The target is a MazG nucleotide pyrophosphohydrolase domain-containing protein from Eubacteriales.

Target sequence: MEIRELVQKAHTNAREKGFWQDYDRALDLQNENNAIATRLMLIVSELSEALEALRKDDLDNFQEELADTAIRLADLSGGLGIDLEIEIIKKMEKNQNRPYKHGKQF

Starting nanobody, numbered sequentially along the chain rather than by an antibody scheme: QVQLQESGGGLVQPGGSLRLSCAASGSISSFNEVGWYRQPPGKQREWVATILSYGMLYYADSVKGRFAISRDNAKNTVYLQMNDLKPEDTAVYYCNARRIGSSSWGQGTQVTVSS

Here is the predicted structure of the unmutated complex.
Amino acid sequence: MEIRELVQKAHTNAREKGFWQDYDRALDLQNENNAIATRLMLIVSELSEALEALRKDDLDNFQEELADTAIRLADLSGGLGIDLEIEIIKKMEKNQNRPYKHGKQF
Amino acid sequence: QVQLQESGGGLVQPGGSLRLSCAASGSISSFNEVGWYRQPPGKQREWVATILSYGMLYYADSVKGRFAISRDNAKNTVYLQMNDLKPEDTAVYYCNARRIGSSSWGQGTQVTVSS
């Protein structure tokens, strides 16, 4: 599955299930940034659930939470009109050309 | 802010067609998305259709198969082709152009579907 296909499928499903109504209404009030911030925090929530699954040695749930994270990120990218695939390609090229550890311990 | 102006509204009989235009004062391709919204008489504004900067299209269930959104970057214009119009399509139609942290609304164009 290509990244653009993931983005399209994730966002289409989210719109069909009504998960973007808050964003659409926020445009009327010129406060759509709150709806974006909520989605960012829901992505963080999935990562927190993955951390808890790792702490409980629940590897099935850990894998599921990583998938949920990717789907939420893809959905957000689609809803904001971000071409996530091209942004990933650009960043991967930069990473291949950076020097060893890019001058950092981590 | 980019200024948006809708046009192409009017009075049409049920089953008829109209093409709305949303012309931008600047480059329309600089926005991540452009959407059409409508406000029926006495009701809240509702989403109709969206076109993303890389060409992906989304439609509300109530208009799928009847409406088509498109973009002409050379003319800085987004269109809404409305076919098989019904009385419930009567509304003021607005376009909205958006990028992260910024959005603009047009002034609206009236569409009235009546026999």

Every structure and binding outcome described here is a computer prediction, not a measurement.

If the Y54H mutant were made, would it lose its grip on the target? Yes, its grip is predicted to loosen. The replacement puts a smaller, more polar ring at position 54 in the binder's CDR2. Neither the starting design nor the mutant can be placed on the target with confidence, so no contact can explain the difference. We keep the starting design.

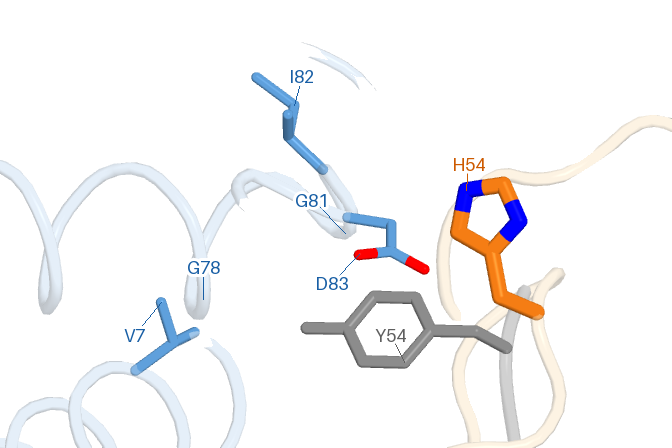
Y54H near target Gly81, Ile82 and Asp83, with the old side chain in gray, the new one in orange and target residues in blue. These views use one predicted model apiece and draw its polar contacts as dashes; the description keeps to bonds found in a majority of the models.

Does N32I disrupt the binder's association with the target? Yes, the predicted association is poorer. In CDR1, a polar amide gives way to a branched hydrocarbon. The binder's position is uncertain both before and after, which leaves the cause open. Asn32 stays.

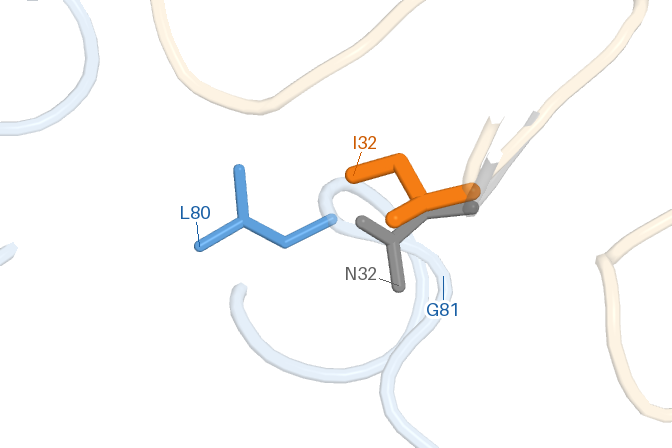
N32I beside target Leu80 and Gly81.

Is Y58N harmful or helpful? Neither, apparently: predicted binding is about the same. The binder's Tyr58, in CDR2, has no contacts we can trust, whereas Asn58 forms a hydrogen bond with target Thr12. That plausible bond brings no clear advantage, so the starting design remains the best design so far.

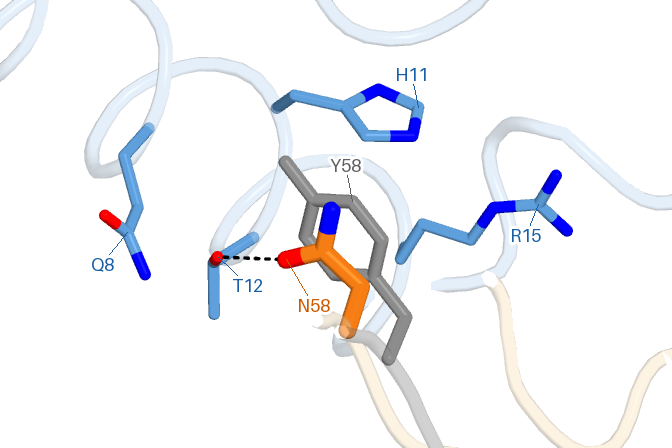
Y58N with target Gln8, His11, Thr12 and Arg15.

Does binding survive E33Q intact? Yes, and it is predicted to improve greatly. With Glu33 in CDR1, the binder has no dependable placement; with Gln33, it settles and forms a hydrogen bond to the backbone of target Gly79, near the end of a helix. Glutamine is almost the same size as glutamate, but it is neutral and can donate hydrogen bonds. A reasonable inference is that this stretch of backbone accommodates an amide more readily than a negative charge. The E33Q mutant becomes the best design so far.

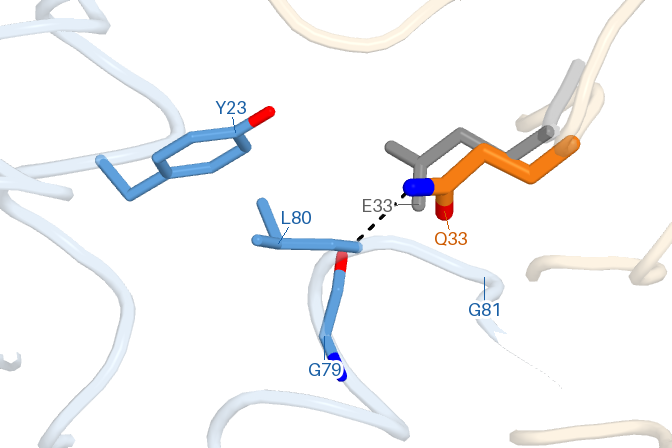
E33Q with target Tyr23, Gly79, Leu80 and Gly81.

Would an S103K mutant lose its grip? Yes, the modelled grip loosens. The binder's Ser103, in CDR3, only grazes target Leu27 and Glu32. Lys103 makes a salt bridge with Glu32, rests against Asp28 and hydrogen bonds to the backbone of Ala26.

That sounds attractive, but look at the rest of the binder. Although Arg45, Trp47 and Ser53 find new contacts, Arg45 loses its salt bridge to target Asp28, and Tyr37 and Tyr54 lose hydrogen bonds to target Asp24 and the Ile82 backbone. The long lysine may win its contacts at too high a price elsewhere. We keep Ser103.

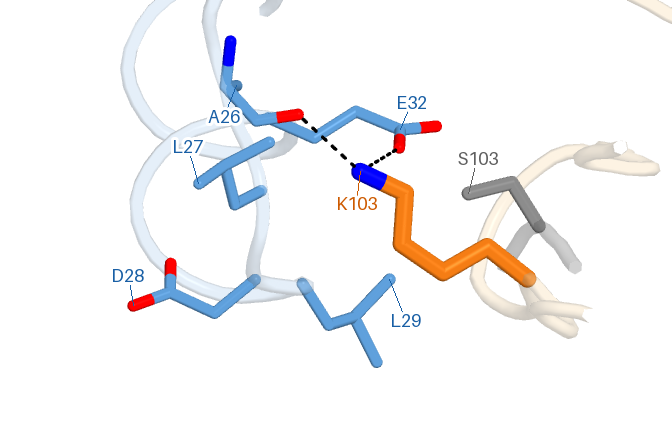
S103K with target Ala26, Leu27, Asp28 and Glu32.

Does L52F disrupt the association? No, the predicted association is essentially unaffected. The binder's Leu52, in CDR2, lies against target Gly81, and the larger Phe52 reaches His11 and Gly79 as well. The binder shifts, however, giving up the same salt bridge and two hydrogen bonds that S103K lost while gaining contacts with target Asp24, Leu27 and Gly78. The gains and losses seem to cancel, and Leu52 stays.

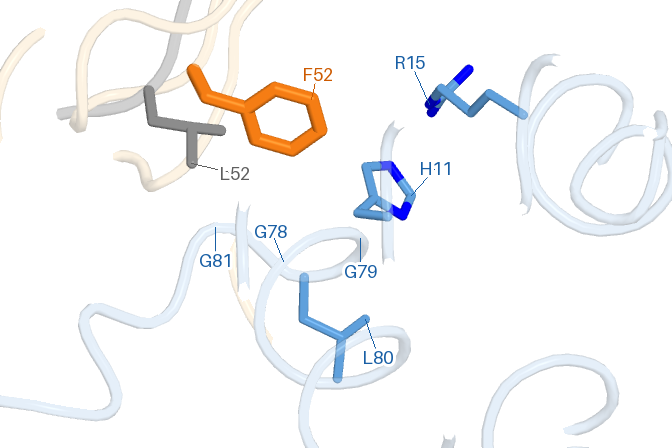
L52F with target His11, Gly79 and Gly81.

Is R98Q harmful or helpful? Helpful, apparently, with a large predicted gain. The binder's Arg98, in CDR3, lies against target Tyr23 and Leu27. Gln98 keeps both contacts and adds a hydrogen bond to Tyr23. Its neighbors benefit too: Ile100 meets target Leu80, and Ser103 hydrogen bonds to target Glu32 through both backbone and side chain, although binder Tyr37 loses its bond to Asp24. The shorter, neutral side chain may let the whole loop sit more snugly. E33Q+R98Q is now the best design so far.

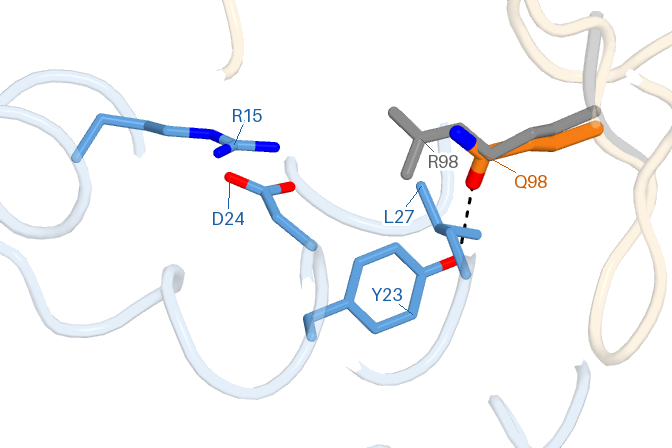
R98Q with target Tyr23, Asp24 and Leu27.

Does binding survive Y54A intact? No, it is predicted to weaken. In this design, the binder's Tyr54 covers target Ile82 and Asp83 and hydrogen bonds to the Ile82 backbone. Ala54 retains only the contact with Asp83, and nearby Met56 loses touch with target Arg4 and Gln8. A methyl group is probably too small to support this part of CDR2, so we keep the tyrosine.

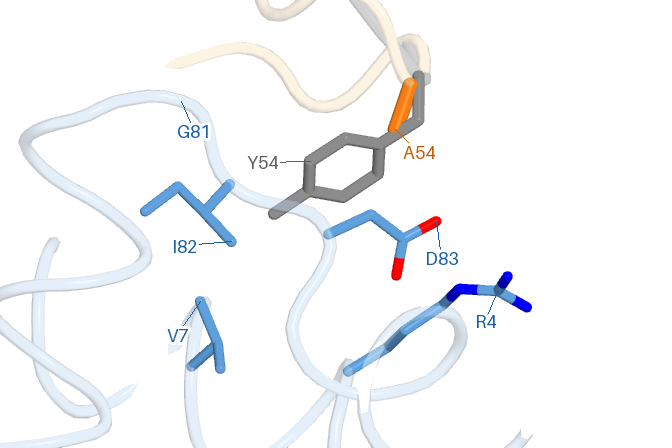
Y54A with target Arg4, Ile82 and Asp83.

If we made S103E, would the binder lose its grip? Yes, its predicted grip loosens drastically. The binder's Ser103 hydrogen bonds to target Glu32, but with Glu103 the complex can no longer be modelled reliably. The likely trouble is a longer, negatively charged side chain facing another glutamate. Since lysine also fared worse in an earlier design, simply reversing the charge does not appear to be the answer. The small, neutral serine stays.

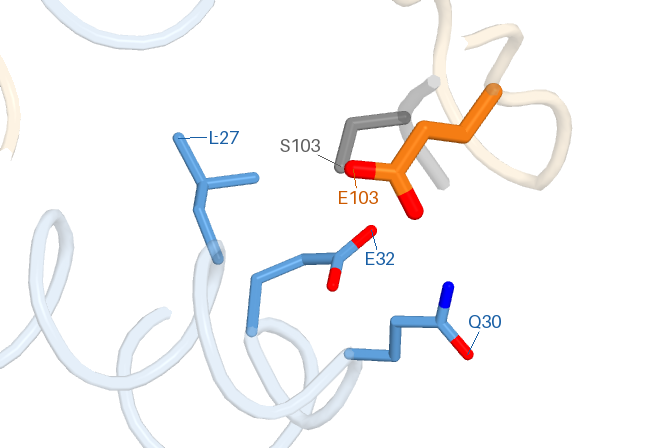
S103E with target Leu27, Gln30 and Glu32.

Does Y58F disrupt the association? No, the association is predicted to strengthen. The binder's Tyr58 lies along a target helix, against Gln8, His11 and Thr12. Phe58, lacking only the hydroxyl, gives up Thr12 and keeps the other two. Meanwhile, binder Met56 gains a contact with target Val7, and the backbone of binder Leu57 hydrogen bonds to Gln8. Removing the hydroxyl may allow this CDR2 segment to fit the helix more closely. E33Q+Y58F+R98Q becomes the best design so far.

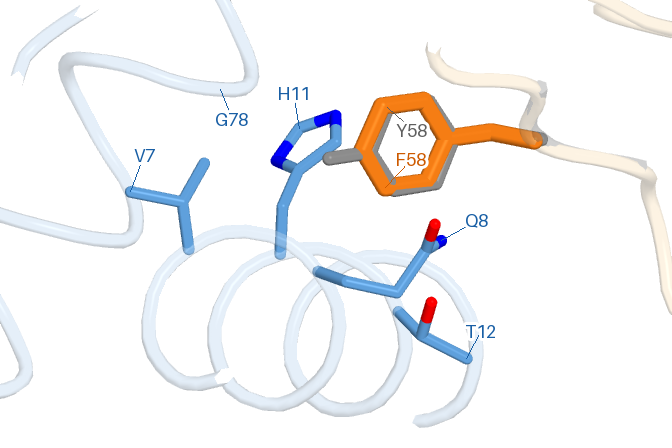
Y58F with target Val7, Gln8, His11 and Thr12.

Is Q98R, which restores the original arginine, harmful or helpful? Harmful, the prediction says. The binder's Gln98 hydrogen bonds to target Tyr23 and touches Leu27. Arg98 now does both, and also bonds to the backbone of target Gly79, while binder Tyr37 regains Asp24. But Ser103 loses its hydrogen bonds to target Glu32, with a backbone bond from Ser102 taking their place. The bond to Tyr23 therefore cannot be glutamine's whole advantage; how the rest of CDR3 sits probably matters too. Gln98 stays.

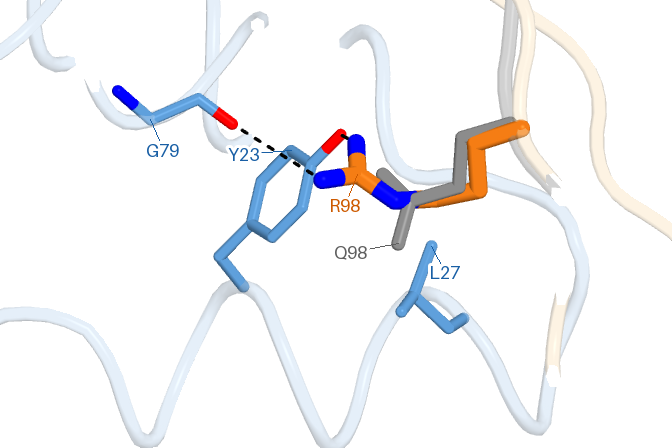
Q98R with target Tyr23, Leu27 and Gly79.

Does binding survive Q98L intact? No, modelled binding weakens. Leucine is neutral and roughly the size of glutamine, but its side chain cannot hydrogen bond. The bond from binder position 98 to target Tyr23 disappears, and Leu98 merely brushes Tyr23, Leu27, Glu32 and Gly79. Being uncharged is apparently not enough. Taken with the arginine result, this suggests a position suited to a polar side chain of moderate length, and we keep Gln98.

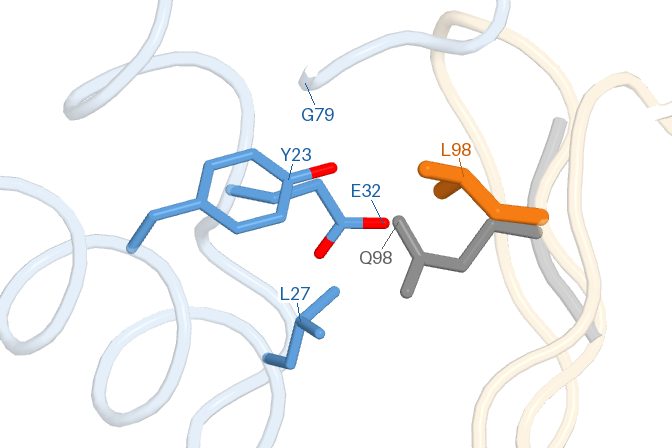
Q98L with target Tyr23, Leu27, Glu32 and Gly79.

Would Y54H, made this time in the best design so far, loosen the binder's grip? No, the predicted grip stays about the same. The binder's His54 keeps tyrosine's contact with target Asp83, but loses both the packing and the hydrogen bond at Ile82. Those interactions thus seem dispensable. Unlike alanine, histidine leaves the Met56 contacts in place, perhaps because it still supplies a ring's bulk. Notice that the same replacement fared worse in the starting design: its effect depends on the surrounding sequence. With no clear gain, Tyr54 stays.

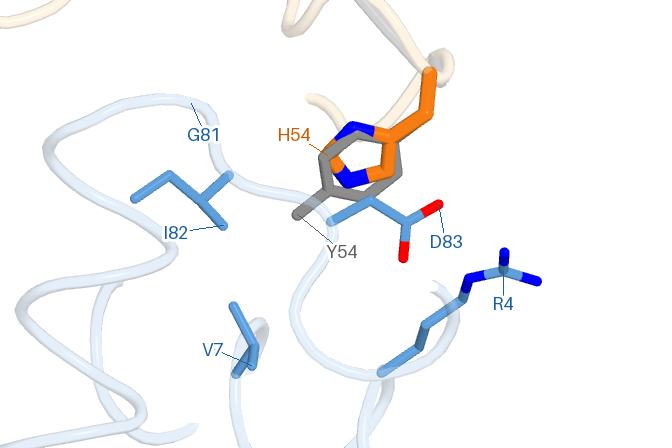
Y54H with target Arg4, Ile82 and Asp83.

Does F58L disrupt the association? Yes, severely, according to the prediction. Where the binder's Phe58 sits firmly against target Gln8 and His11, Leu58 makes only glancing contact with these and Thr12. Binder Met56 also loses target Val7. Leucine is hydrophobic, but it presumably cannot cover the helix as a broad, flat ring does. We keep Phe58.

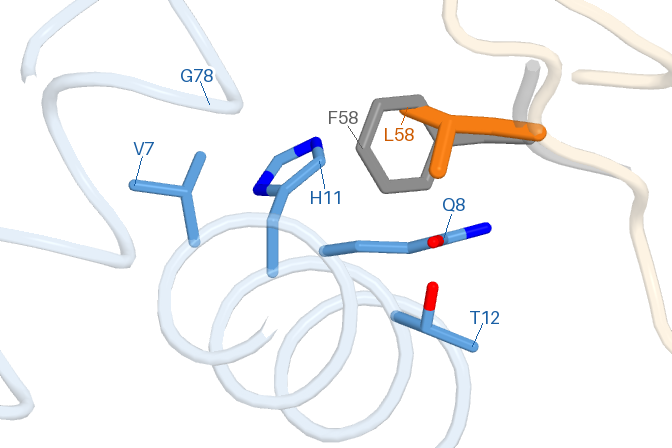
F58L with target Val7, Gln8, His11 and Thr12.

Is F58I harmful or helpful? Harmful, apparently, and the predicted loss is large. The binder's Ile58 gives up the ring's contact with target Gln8 and only skims His11 and Thr12. The effect spreads through CDR2: Met56 loses target Val7, Leu57 loses its backbone bond to Gln8, and Tyr54 loses its bond to Ile82. Branching closer to the backbone appears to be no substitute for the ring, and Phe58 stays.

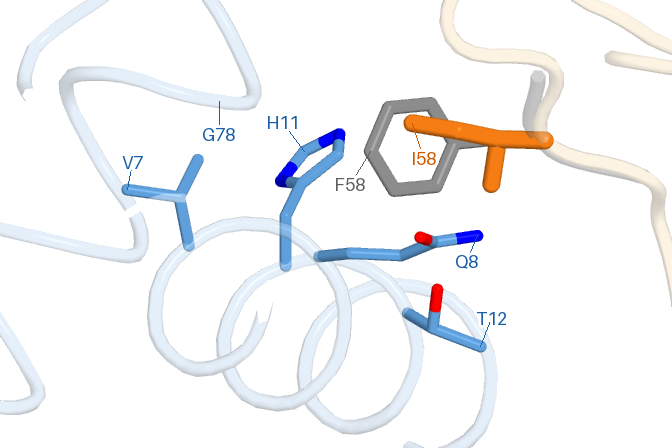
F58I with target Val7, Gln8, His11 and Thr12.

Does binding survive L52T intact? Yes, it is predicted to be about as strong. The binder's smaller, more polar Thr52 touches target Gly81 just as leucine does. Binder Gln33 gains contacts with target Leu80 and Gly81, including a hydrogen bond to the Gly81 backbone, yet these bring no clear benefit. Together with the phenylalanine result, this suggests a tolerant position. We keep Leu52.

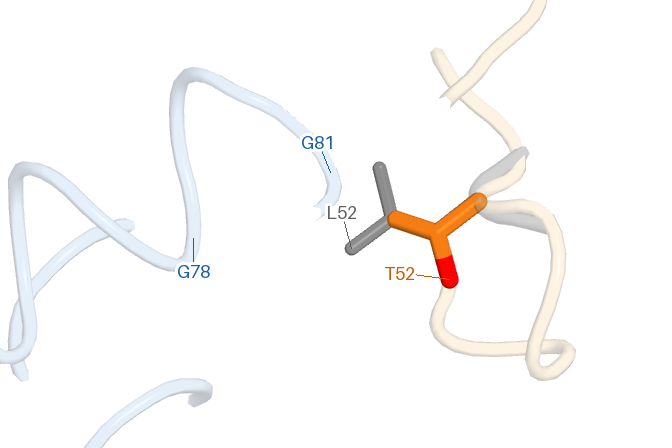
L52T with target Gly78 and Gly81.

If the F58S mutant were made, would it lose its grip? Yes, its grip is expected to loosen greatly. The ring's contacts with target Gln8 and His11 vanish, and the binder's Ser58 finds no lasting partner. Binder Met56 and Leu57 again lose their holds on target Val7 and Gln8. Serine is probably too short to reach the helix. Asparagine made little difference here in the starting design, but that binder had no well-defined interface to lose. Phe58 stays.

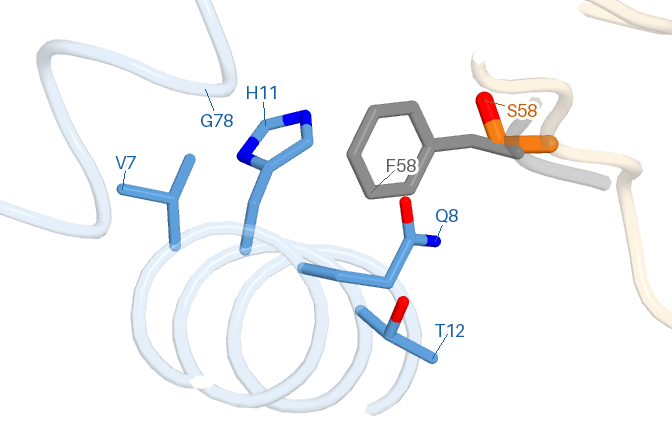
F58S with target Val7, Gln8, His11 and Thr12.

The best design overall is E33Q+Y58F+R98Q, which has a confidently modelled interface and is predicted to bind far better than the start.

Final sequence: QVQLQESGGGLVQPGGSLRLSCAASGSISSFNQVGWYRQPPGKQREWVATILSYGMLFYADSVKGRFAISRDNAKNTVYLQMNDLKPEDTAVYYCNAQRIGSSSWGQGTQVTVSS

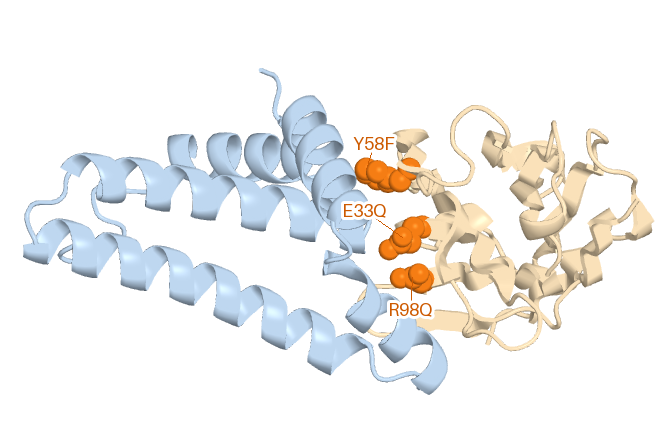
The whole final complex, with the target in pale blue, the binder in pale orange and the side chains that differ from the start as orange spheres.

So what does this target want from a binder? The predictions favor neutral amides at binder positions 33 and 98, which bring the largest gains: Gln33 bonds to the target's Gly79 backbone, and Gln98 meets Tyr23 and Leu27. They favor an aromatic ring at 58, with phenylalanine ahead of tyrosine, against target Gln8 and His11, flanked by binder Met56 and Leu57 on the same helix. They also favor small, polar serine at 103, facing target Glu32, and a ring at 54, beside target Asp83. Position 52 appears flexible in its demands.

The binder's framework contributes as well, though no mutant tests it. In the model, Tyr37 and Trp105 rest against target Leu27, Trp47 meets Arg15, and Arg45 and Lys64 form salt bridges with target Asp28 and Glu16.

The predictions argue against glutamate at binder position 33, arginine or leucine at 98, lysine and especially glutamate at 103, alanine at 54, and leucine, isoleucine or serine at 58. Isoleucine at 32 also fares poorly, though only the uncertain starting design tests it. Above all, they favor side chains that preserve their neighbors' contacts, since a new salt bridge or hydrogen bond can cost more elsewhere than it gains.